# Side-chain chemistry at a minibinder's interface with YhhY

The target is the GNAT family acetyltransferase YhhY from Geomicrobium.

Target sequence: MAAILEHQSKAKNQKPILIQTATVEYAEQITDFLRGIFKEAPYLLTAEDEFTNSYTDQERFLDRLYNQKNALALVAIHNDRVIGFLDFHGGNNKRNQHDGTLGMSVHKDWRNQGVGDELLKMLKQWAAKHLTIEKISLEVFSRNIGAIHLYIKHGFNQEGRKVNAIKMPDGSYSDLIIMGYATVK

Starting binder sequence: SDDDEMDDLFDYVESLEENGDLNEESVREVIERIAELGEEYGDEEMARRMRRFLRFFVEIYAPDLAGLFR

Folding the sequences together gives this model.
Amino acid sequence: MAAILEHQSKAKNQKPILIQTATVEYAEQITDFLRGIFKEAPYLLTAEDEFTNSYTDQERFLDRLYNQKNALALVAIHNDRVIGFLDFHGGNNKRNQHDGTLGMSVHKDWRNQGVGDELLKMLKQWAAKHLTIEKISLEVFSRNIGAIHLYIKHGFNQEGRKVNAIKMPDGSYSDLIIMGYATVK
Amino acid sequence: SDDDEMDDLFDYVESLEENGDLNEESVREVIERIAELGEEYGDEEMARRMRRFLRFFVEIYAPDLAGLFR
């Protein structure tokens, strides 16, 4: 099963955070959380009006990740509220099942408080013990300096760059940066 | 902590570009400061990550200076 032991930690502001597996019980909160993220985030591919998941769609998504051995979904929680979400999708083929793709979002009021750091630490720990996963991969907008800062801090390396892969709402372009982290066994 | 030092260095580098101070002299000074921090903390991994961020940042915001990392 794609799960972790729950983990208690503290944000930089000393408020308690709980990191848990994102089971279907969180589907409604995660859906509402993601709607809020897509409303305000300039550096995600999905626009607010393109996020159309129902609560049932989100339940199916979480259930699929929970039952996939090389996948993981995590929530960060404060006072029973979802303040962060991470999903990791391992490959579906023999040749790519060792490598998975990371997505992560943190509530705007909790950014720069260590929530992303804690989510990444738990993913890296899970991946380190995993029999199949050897690599964590991601794509990030070149203009999302905050996310790139976080990933470099956690030992991710740039592996490539897709020039002008993203057309921003103002008509300017962003590159898509490909980053990877090799698990430490 | 090492995390606090990395965050502070990253913020400083971002401020150089914001203030119009990202140039050969300032980048060379940051490179030297990273080496000093690595020695002070005895932490080569921290210094390596700081250099990676600086190189990335220069390649995006001041590509004419990218040769400083070869």

All structures here are computed, and every gain, loss or preservation of binding is a prediction rather than a measurement.

## The binder's first and third helices

Introduce R49A/Y61V into the starting binder, and what you get is a predicted decline in binding. In the binder's third helix, R49 lies against target I152 and K153 and hydrogen-bonds to the K153 backbone, whereas alanine only grazes I152. Valine likewise gives up the contact of binder Y61 with target I145. Either shortening could be responsible, and the starting design remains the incumbent, the best design so far.

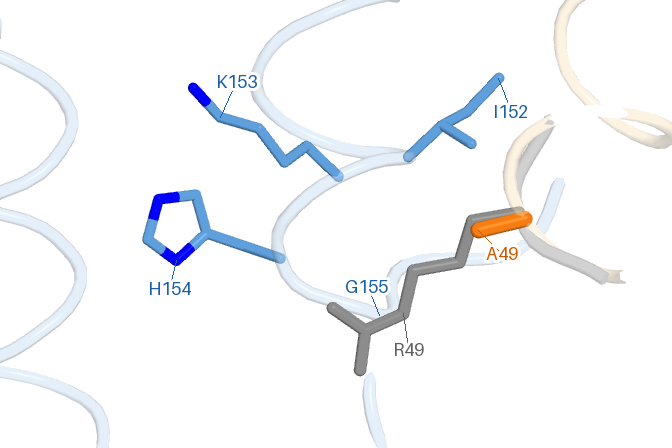
R49A beside target I152 and K153, with the old side chain gray, the new one orange and target residues blue. Only one of the repeated predictions is pictured each time, with dashes for its possible hydrogen bonds; some don't hold up in repeat predictions, and the text doesn't count them.

For the D7A/F10S variant, the interface is predicted to bind far worse. In the binder's first helix, D7 forms salt bridges with target K12 and K153, while F10 rests on target H149. The variant removes both the charge and the ring, and cannot be placed on the target with confidence.

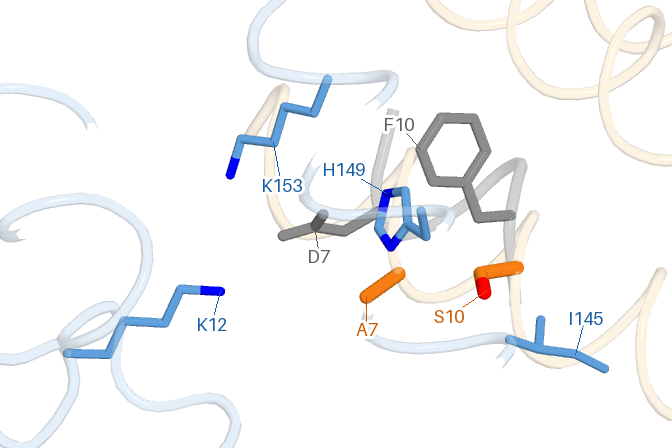
D7A/F10S with target K12, I145, H149 and K153.

F10G/R49K is likely, relative to the incumbent, beneficial for binding. Lysine preserves the contacts of R49, including the backbone hydrogen bond. Glycine scarcely reaches target H149, but the backbone of binder M6 now hydrogen-bonds to that histidine. Removing the ring may let the helix settle closer, although neither substitution is tested alone. Both are carried forward in the new incumbent.

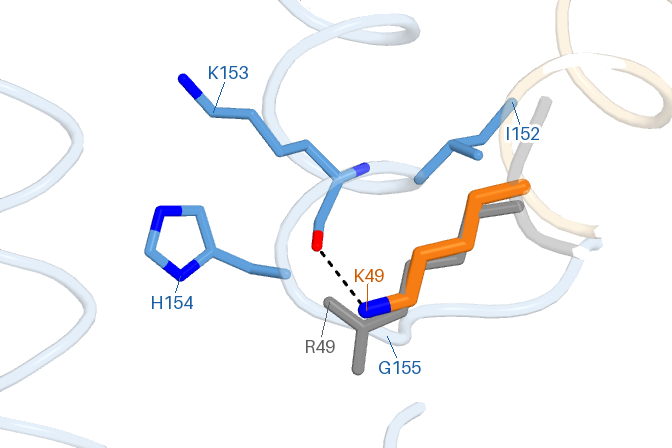
R49K beside target I152, K153, H154 and G155.

## Position 49 and the end of the target helix

In terms of binding, E14R/K49E presumably makes the binder far inferior to the incumbent. Arginine touches target I145 as binder E14 does, but glutamate at 49 loses the backbone hydrogen bond and only brushes target K153. The pose shifts, binder M6 loses its bond to target H149, and binder F56 trades target S142 and I145 for I152. A carboxylate cannot donate a hydrogen bond as lysine does, which may contribute.

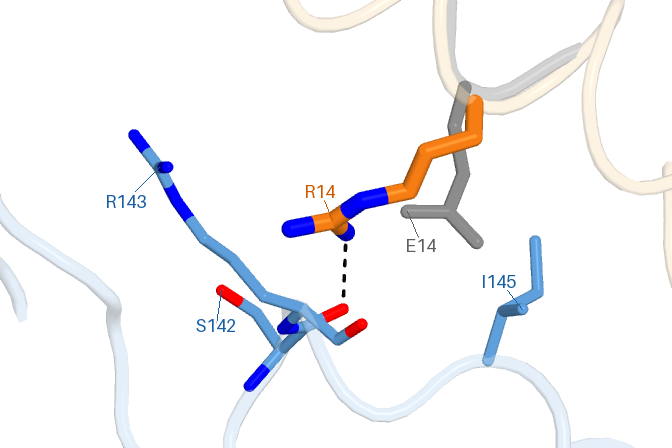
E14R near target S142, R143 and I145, with the old binder laid onto the new pose.

After K49I/R52L, the binder is expected to show a large loss in affinity. Binder K49 bonds to the target K153 backbone and binder R52 to target N157, and neither aliphatic replacement can do so. No reliable bound arrangement emerges, so the substitutions cannot be weighed separately.

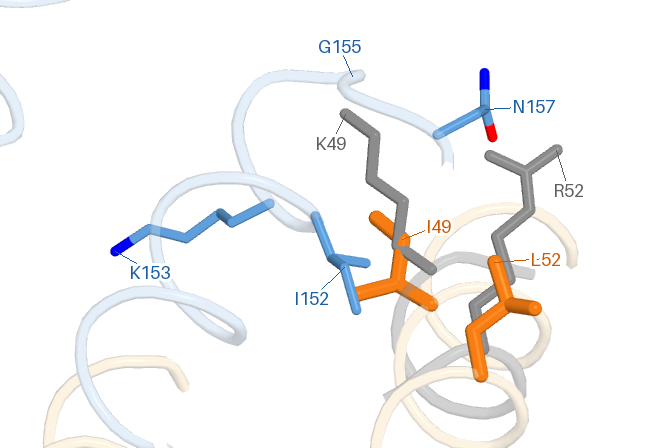
K49I/R52L with target I152, K153, G155 and N157.

If we introduce K49L alone, what we expect to see is much looser binding. Leucine still lies against target I152 and K153, but the backbone hydrogen bond disappears, as does the contact of binder F56 with target S142. Packing alone appears insufficient here. Carbonyls at the end of a helix often lack partners, which would explain a preference for a long, positively charged donor.

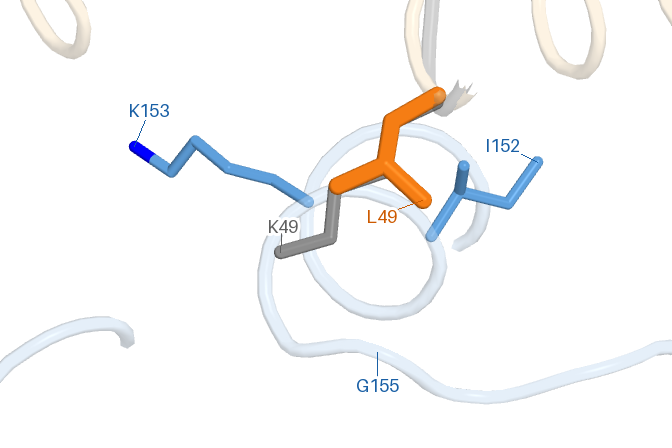
K49L beside target I152, K153 and G155.

## Around target I145

Introduce D4P/F57E, and what you get is a steep predicted decline in binding. Binder F57 rests on target I145, whereas glutamate pairs with target R161. Proline at 4 touches target K12, where aspartate has no stable partner. These contacts belong to a different pose, so they do not simply add to the old interface. Both the lost ring and a proline within the first helix are plausible costs.

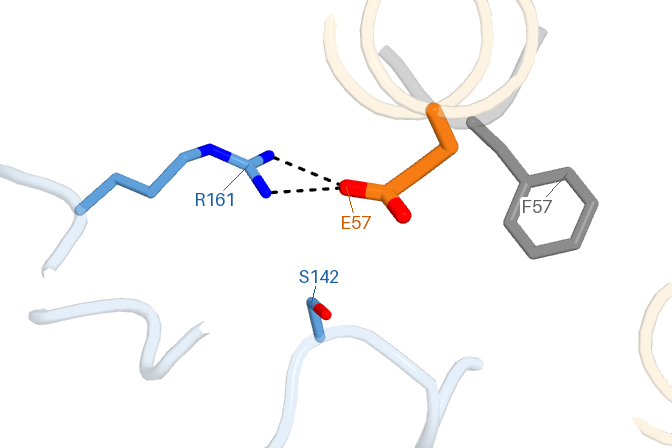
F57E with target S142 and R161, with the old binder laid onto the new pose.

For the E14Y variant, the interface is predicted to bind better. Binder E14 lies against target I145, while tyrosine only skims I145 and G146. Elsewhere, binder D3 gains contact with target K153, and binder M6 and F56 with target I152. Meanwhile, binder K49 loses its packing against target K153, binder F53 against I152, and binder F56 against S142. The benefit may come from this resettling or from removing a charge beside a hydrophobic residue, as the ring's own contacts explain little. E14Y joins the incumbent.

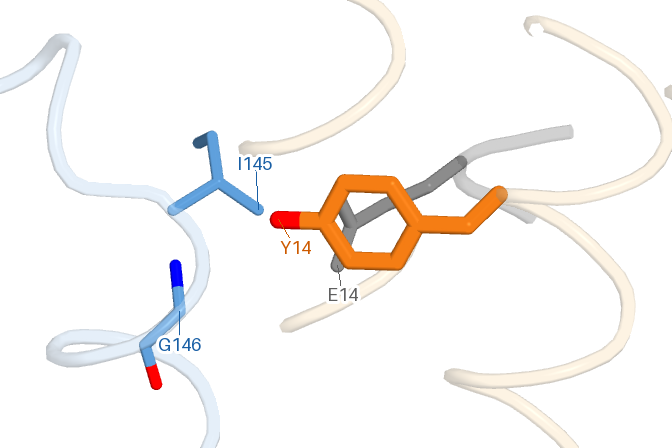
E14Y beside target I145 and G146.

## The far end of the third helix and the start of the first

F56W/Y61F is likely highly detrimental to binding. Binder F56 fits among target I148, I152 and I177; tryptophan keeps I148 and I177 but exchanges I152 for Q158. Phenylalanine at 61 still meets target I145. The salt bridge from binder E59 to target R161 is lost, as are the contacts of binder M6 with target I152 and binder I60 with target R143. The larger ring may disturb the fit, though the missing hydroxyl could also matter.

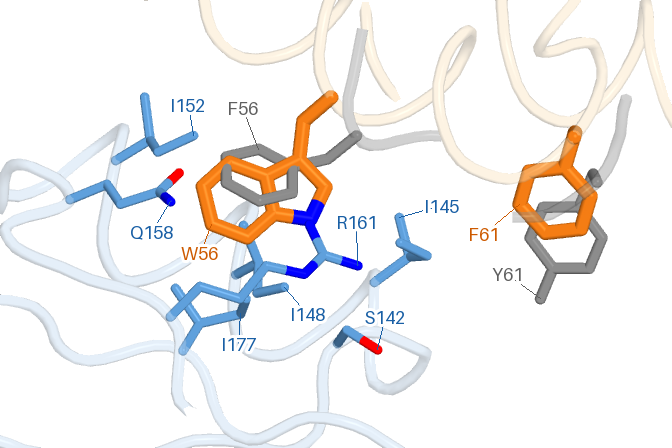
F56W/Y61F with target I145, I148, I152, Q158 and I177.

In terms of binding, F56W/I60E presumably leaves the binder far inferior to the incumbent. Tryptophan now bonds to the target S142 backbone and touches I145 and I148, abandoning I152 and I177. Glutamate gives up the contact of binder I60 with target I145, while forming hydrogen bonds to S142 and R143 and salt bridges with R143 and R161. Binder M6 and K49 also leave target I152. The added polar contacts apparently fail to repay the lost packing.

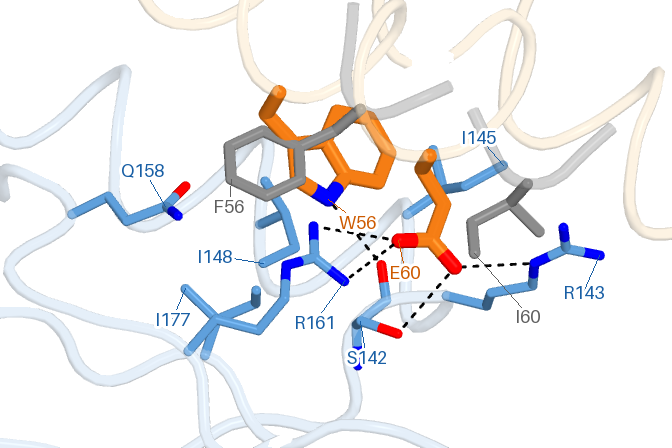
F56W/I60E with target S142, R143, I145, I148 and R161.

After D3W/E59D, the binder is expected to show a large loss in affinity. Tryptophan retains the contact of binder D3 with target K153 and adds H154, but removes a negative charge beside the lysine. Aspartate, shorter than binder E59, no longer bridges to target R161, and binder M6 loses target I152. Reach may matter as much as charge at 59, although the trial does not isolate it.

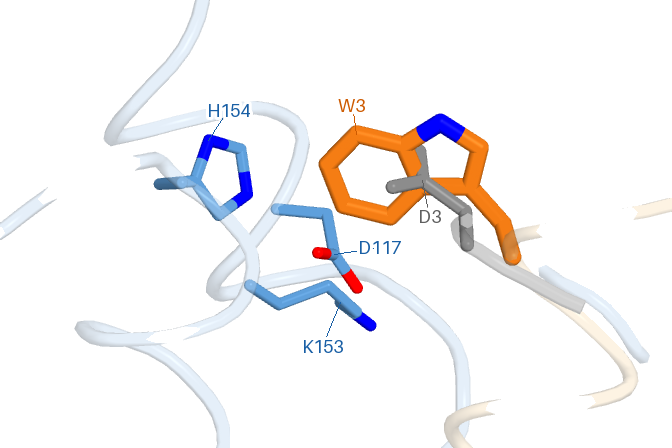
D3W with target D117, K153 and H154.

If we introduce I60E alone, the predicted result is much looser binding. Binder I60 lies against target S142, R143 and I145. Glutamate bonds to S142 and pairs with R161, but loses the other packing and approaches the like charge of target D175. Binder F56 also leaves target I152, and binder D7 loses its bridge to target K12, which binder D11 takes up. Despite the nearby arginines, this site seems to prefer a hydrophobic side chain.

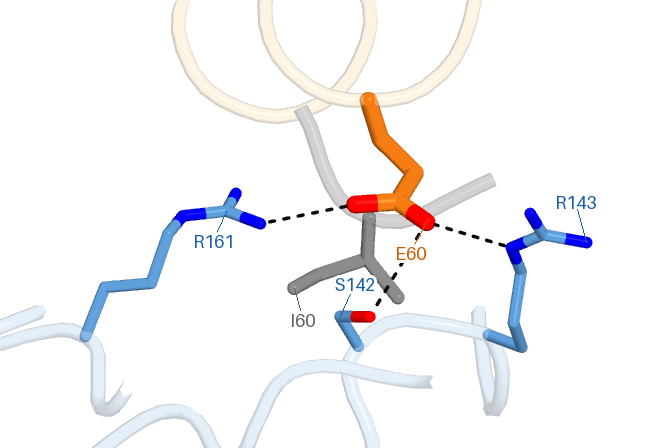
I60E with target S142, R143 and R161, with the old binder laid onto the new pose.

## The face formed by target I145, H149 and I152

Introduce M6F/Y61F, and what you get is a predicted decline in binding. Phenylalanine at 6 keeps methionine's backbone bond to target H149 and its contacts with I152 and K153, and also leans on H149. The ring at 61 stays on target I145. However, binder F56 loses target I152, binder E59 loses R161, and binder I60 loses S142, suggesting that local gains come at the expense of the third helix.

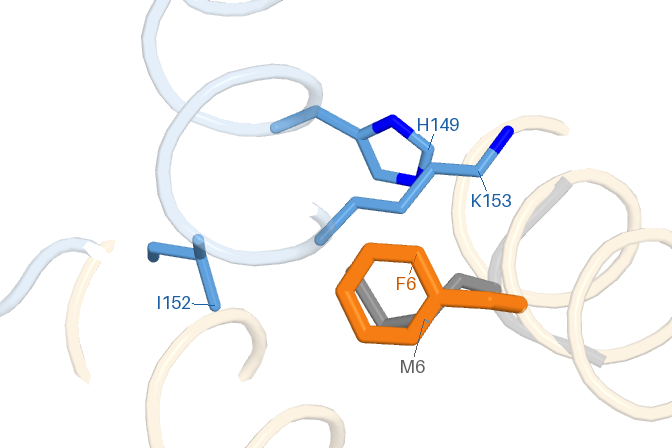
M6F beside target H149, I152 and K153.

For the R52A/F53L variant, the interface is predicted to bind far worse. Alanine touches target I152 but cannot make the hydrogen bond of binder R52 to target N157, which binder R48 takes over. Binder F53 spans target I145 and H149, whereas leucine reaches only H149. Binder Y61 also loses target I145, and binder M6 loses I152, so reduced hydrophobic coverage is a plausible cause.

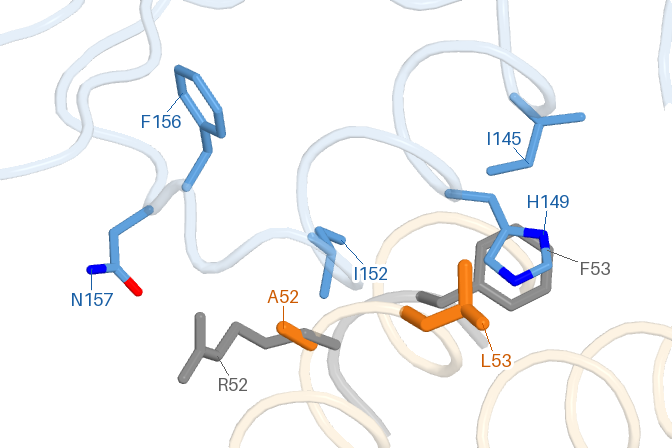
R52A/F53L with target I145, H149, I152 and N157.

F57Y is likely highly detrimental to binding. In the incumbent, binder F57 only grazes target I145. Tyrosine hydrogen-bonds to target H149 and lies against H149 and I152, but the pose shifts: binder M6 and K49 leave target I152, and binder D3 leaves K153. Satisfying the added hydroxyl may draw the binder out of a better arrangement.

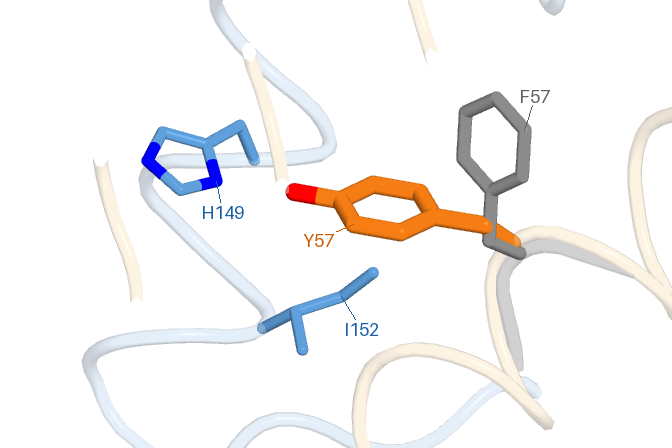
F57Y with target H149 and I152, with the old binder laid onto the new pose.

In terms of binding, R48K/Y61F presumably makes the binder far inferior to the incumbent. Neither residue at binder position 48 holds a stable target contact, and both rings at 61 meet target I145. Binder F56 gains target Q158, while binder M6 loses I152 and binder I60 loses R143. These small changes do not readily explain so large a drop. Every variant containing Y61F fares worse, but none isolates it.

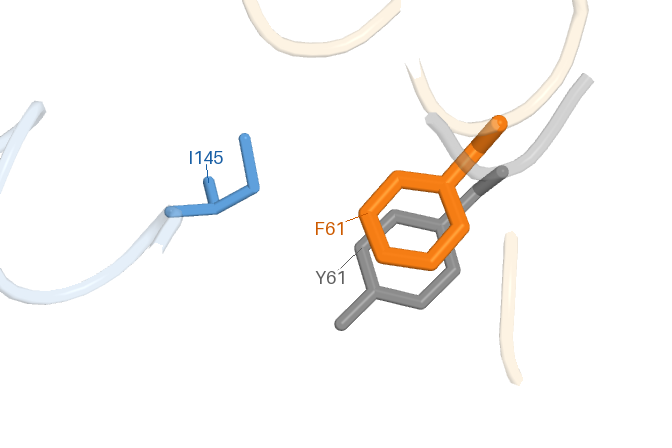
Y61F beside target I145.

After M6L/F53M, the binder is expected to show a large loss in affinity. Leucine at 6 keeps the backbone bond to target H149 and the contact with K153, but loses I152. Methionine at 53 stays on target H149 while moving from I145 to I152 and K153. In the shifted pose, binder R52 bonds to the backbone of target I152 and F156, and binder K49 loses its bond to K153. Both substitutions at 53 thus accompany a lost I145 contact, hinting that the aromatic ring matters.

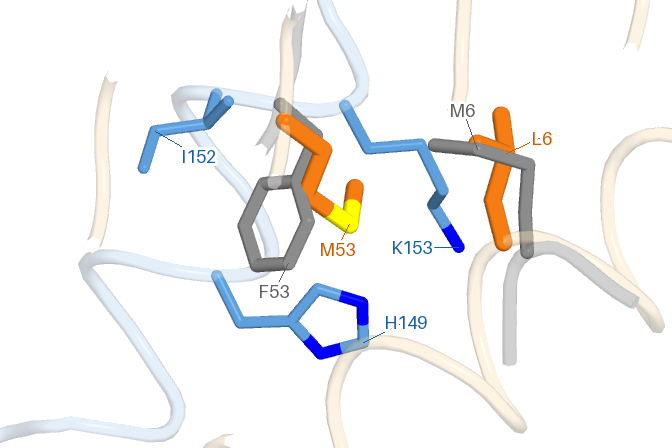
M6L/F53M with target H149, I152 and K153, with the old binder laid onto the new pose.

## What the target asks of a binder

The best design combines F10G, E14Y and R49K. It is predicted to bind far better than the starting binder, and its interface is modelled with confidence.

Final binder sequence: SDDDEMDDLGDYVYSLEENGDLNEESVREVIERIAELGEEYGDEEMARKMRRFLRFFVEIYAPDLAGLFR

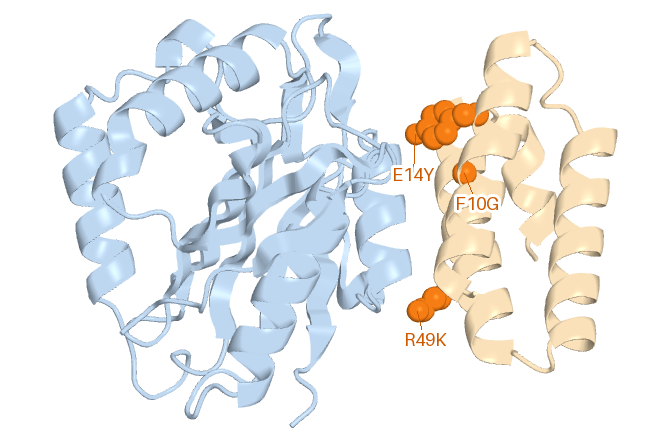
The whole final complex, with the target pale blue, the binder pale orange and side chains that differ from the start as orange spheres.

The predictions favor hydrophobic coverage of the target helix bearing I145, I148, H149 and I152. The binder supplies this through phenylalanines at 53 and 56, methionine at 6, isoleucine at 60 and tyrosine at 61, with F56 also reaching target I177. Glycine at 10 and tyrosine at 14 accompany a better predicted fit while making little contact themselves.

Around this core, the predictions favor a long, positively charged donor at binder position 49 for the target K153 backbone, and arginine at 52 for target N157. Acidic residues complete the rim, with binder D7 pairing with target K12 and K153, and binder E59 with target R161. Most of these preferences rest on paired substitutions and remain tentative.

The clearest changes to avoid, each tested alone, are leucine at 49, glutamate at 60 and tyrosine at 57. Tryptophan at 56 and phenylalanine at 61 are also suspect. Throughout, new hydrogen bonds and salt bridges tend not to improve predicted binding when they come at the cost of the existing packing.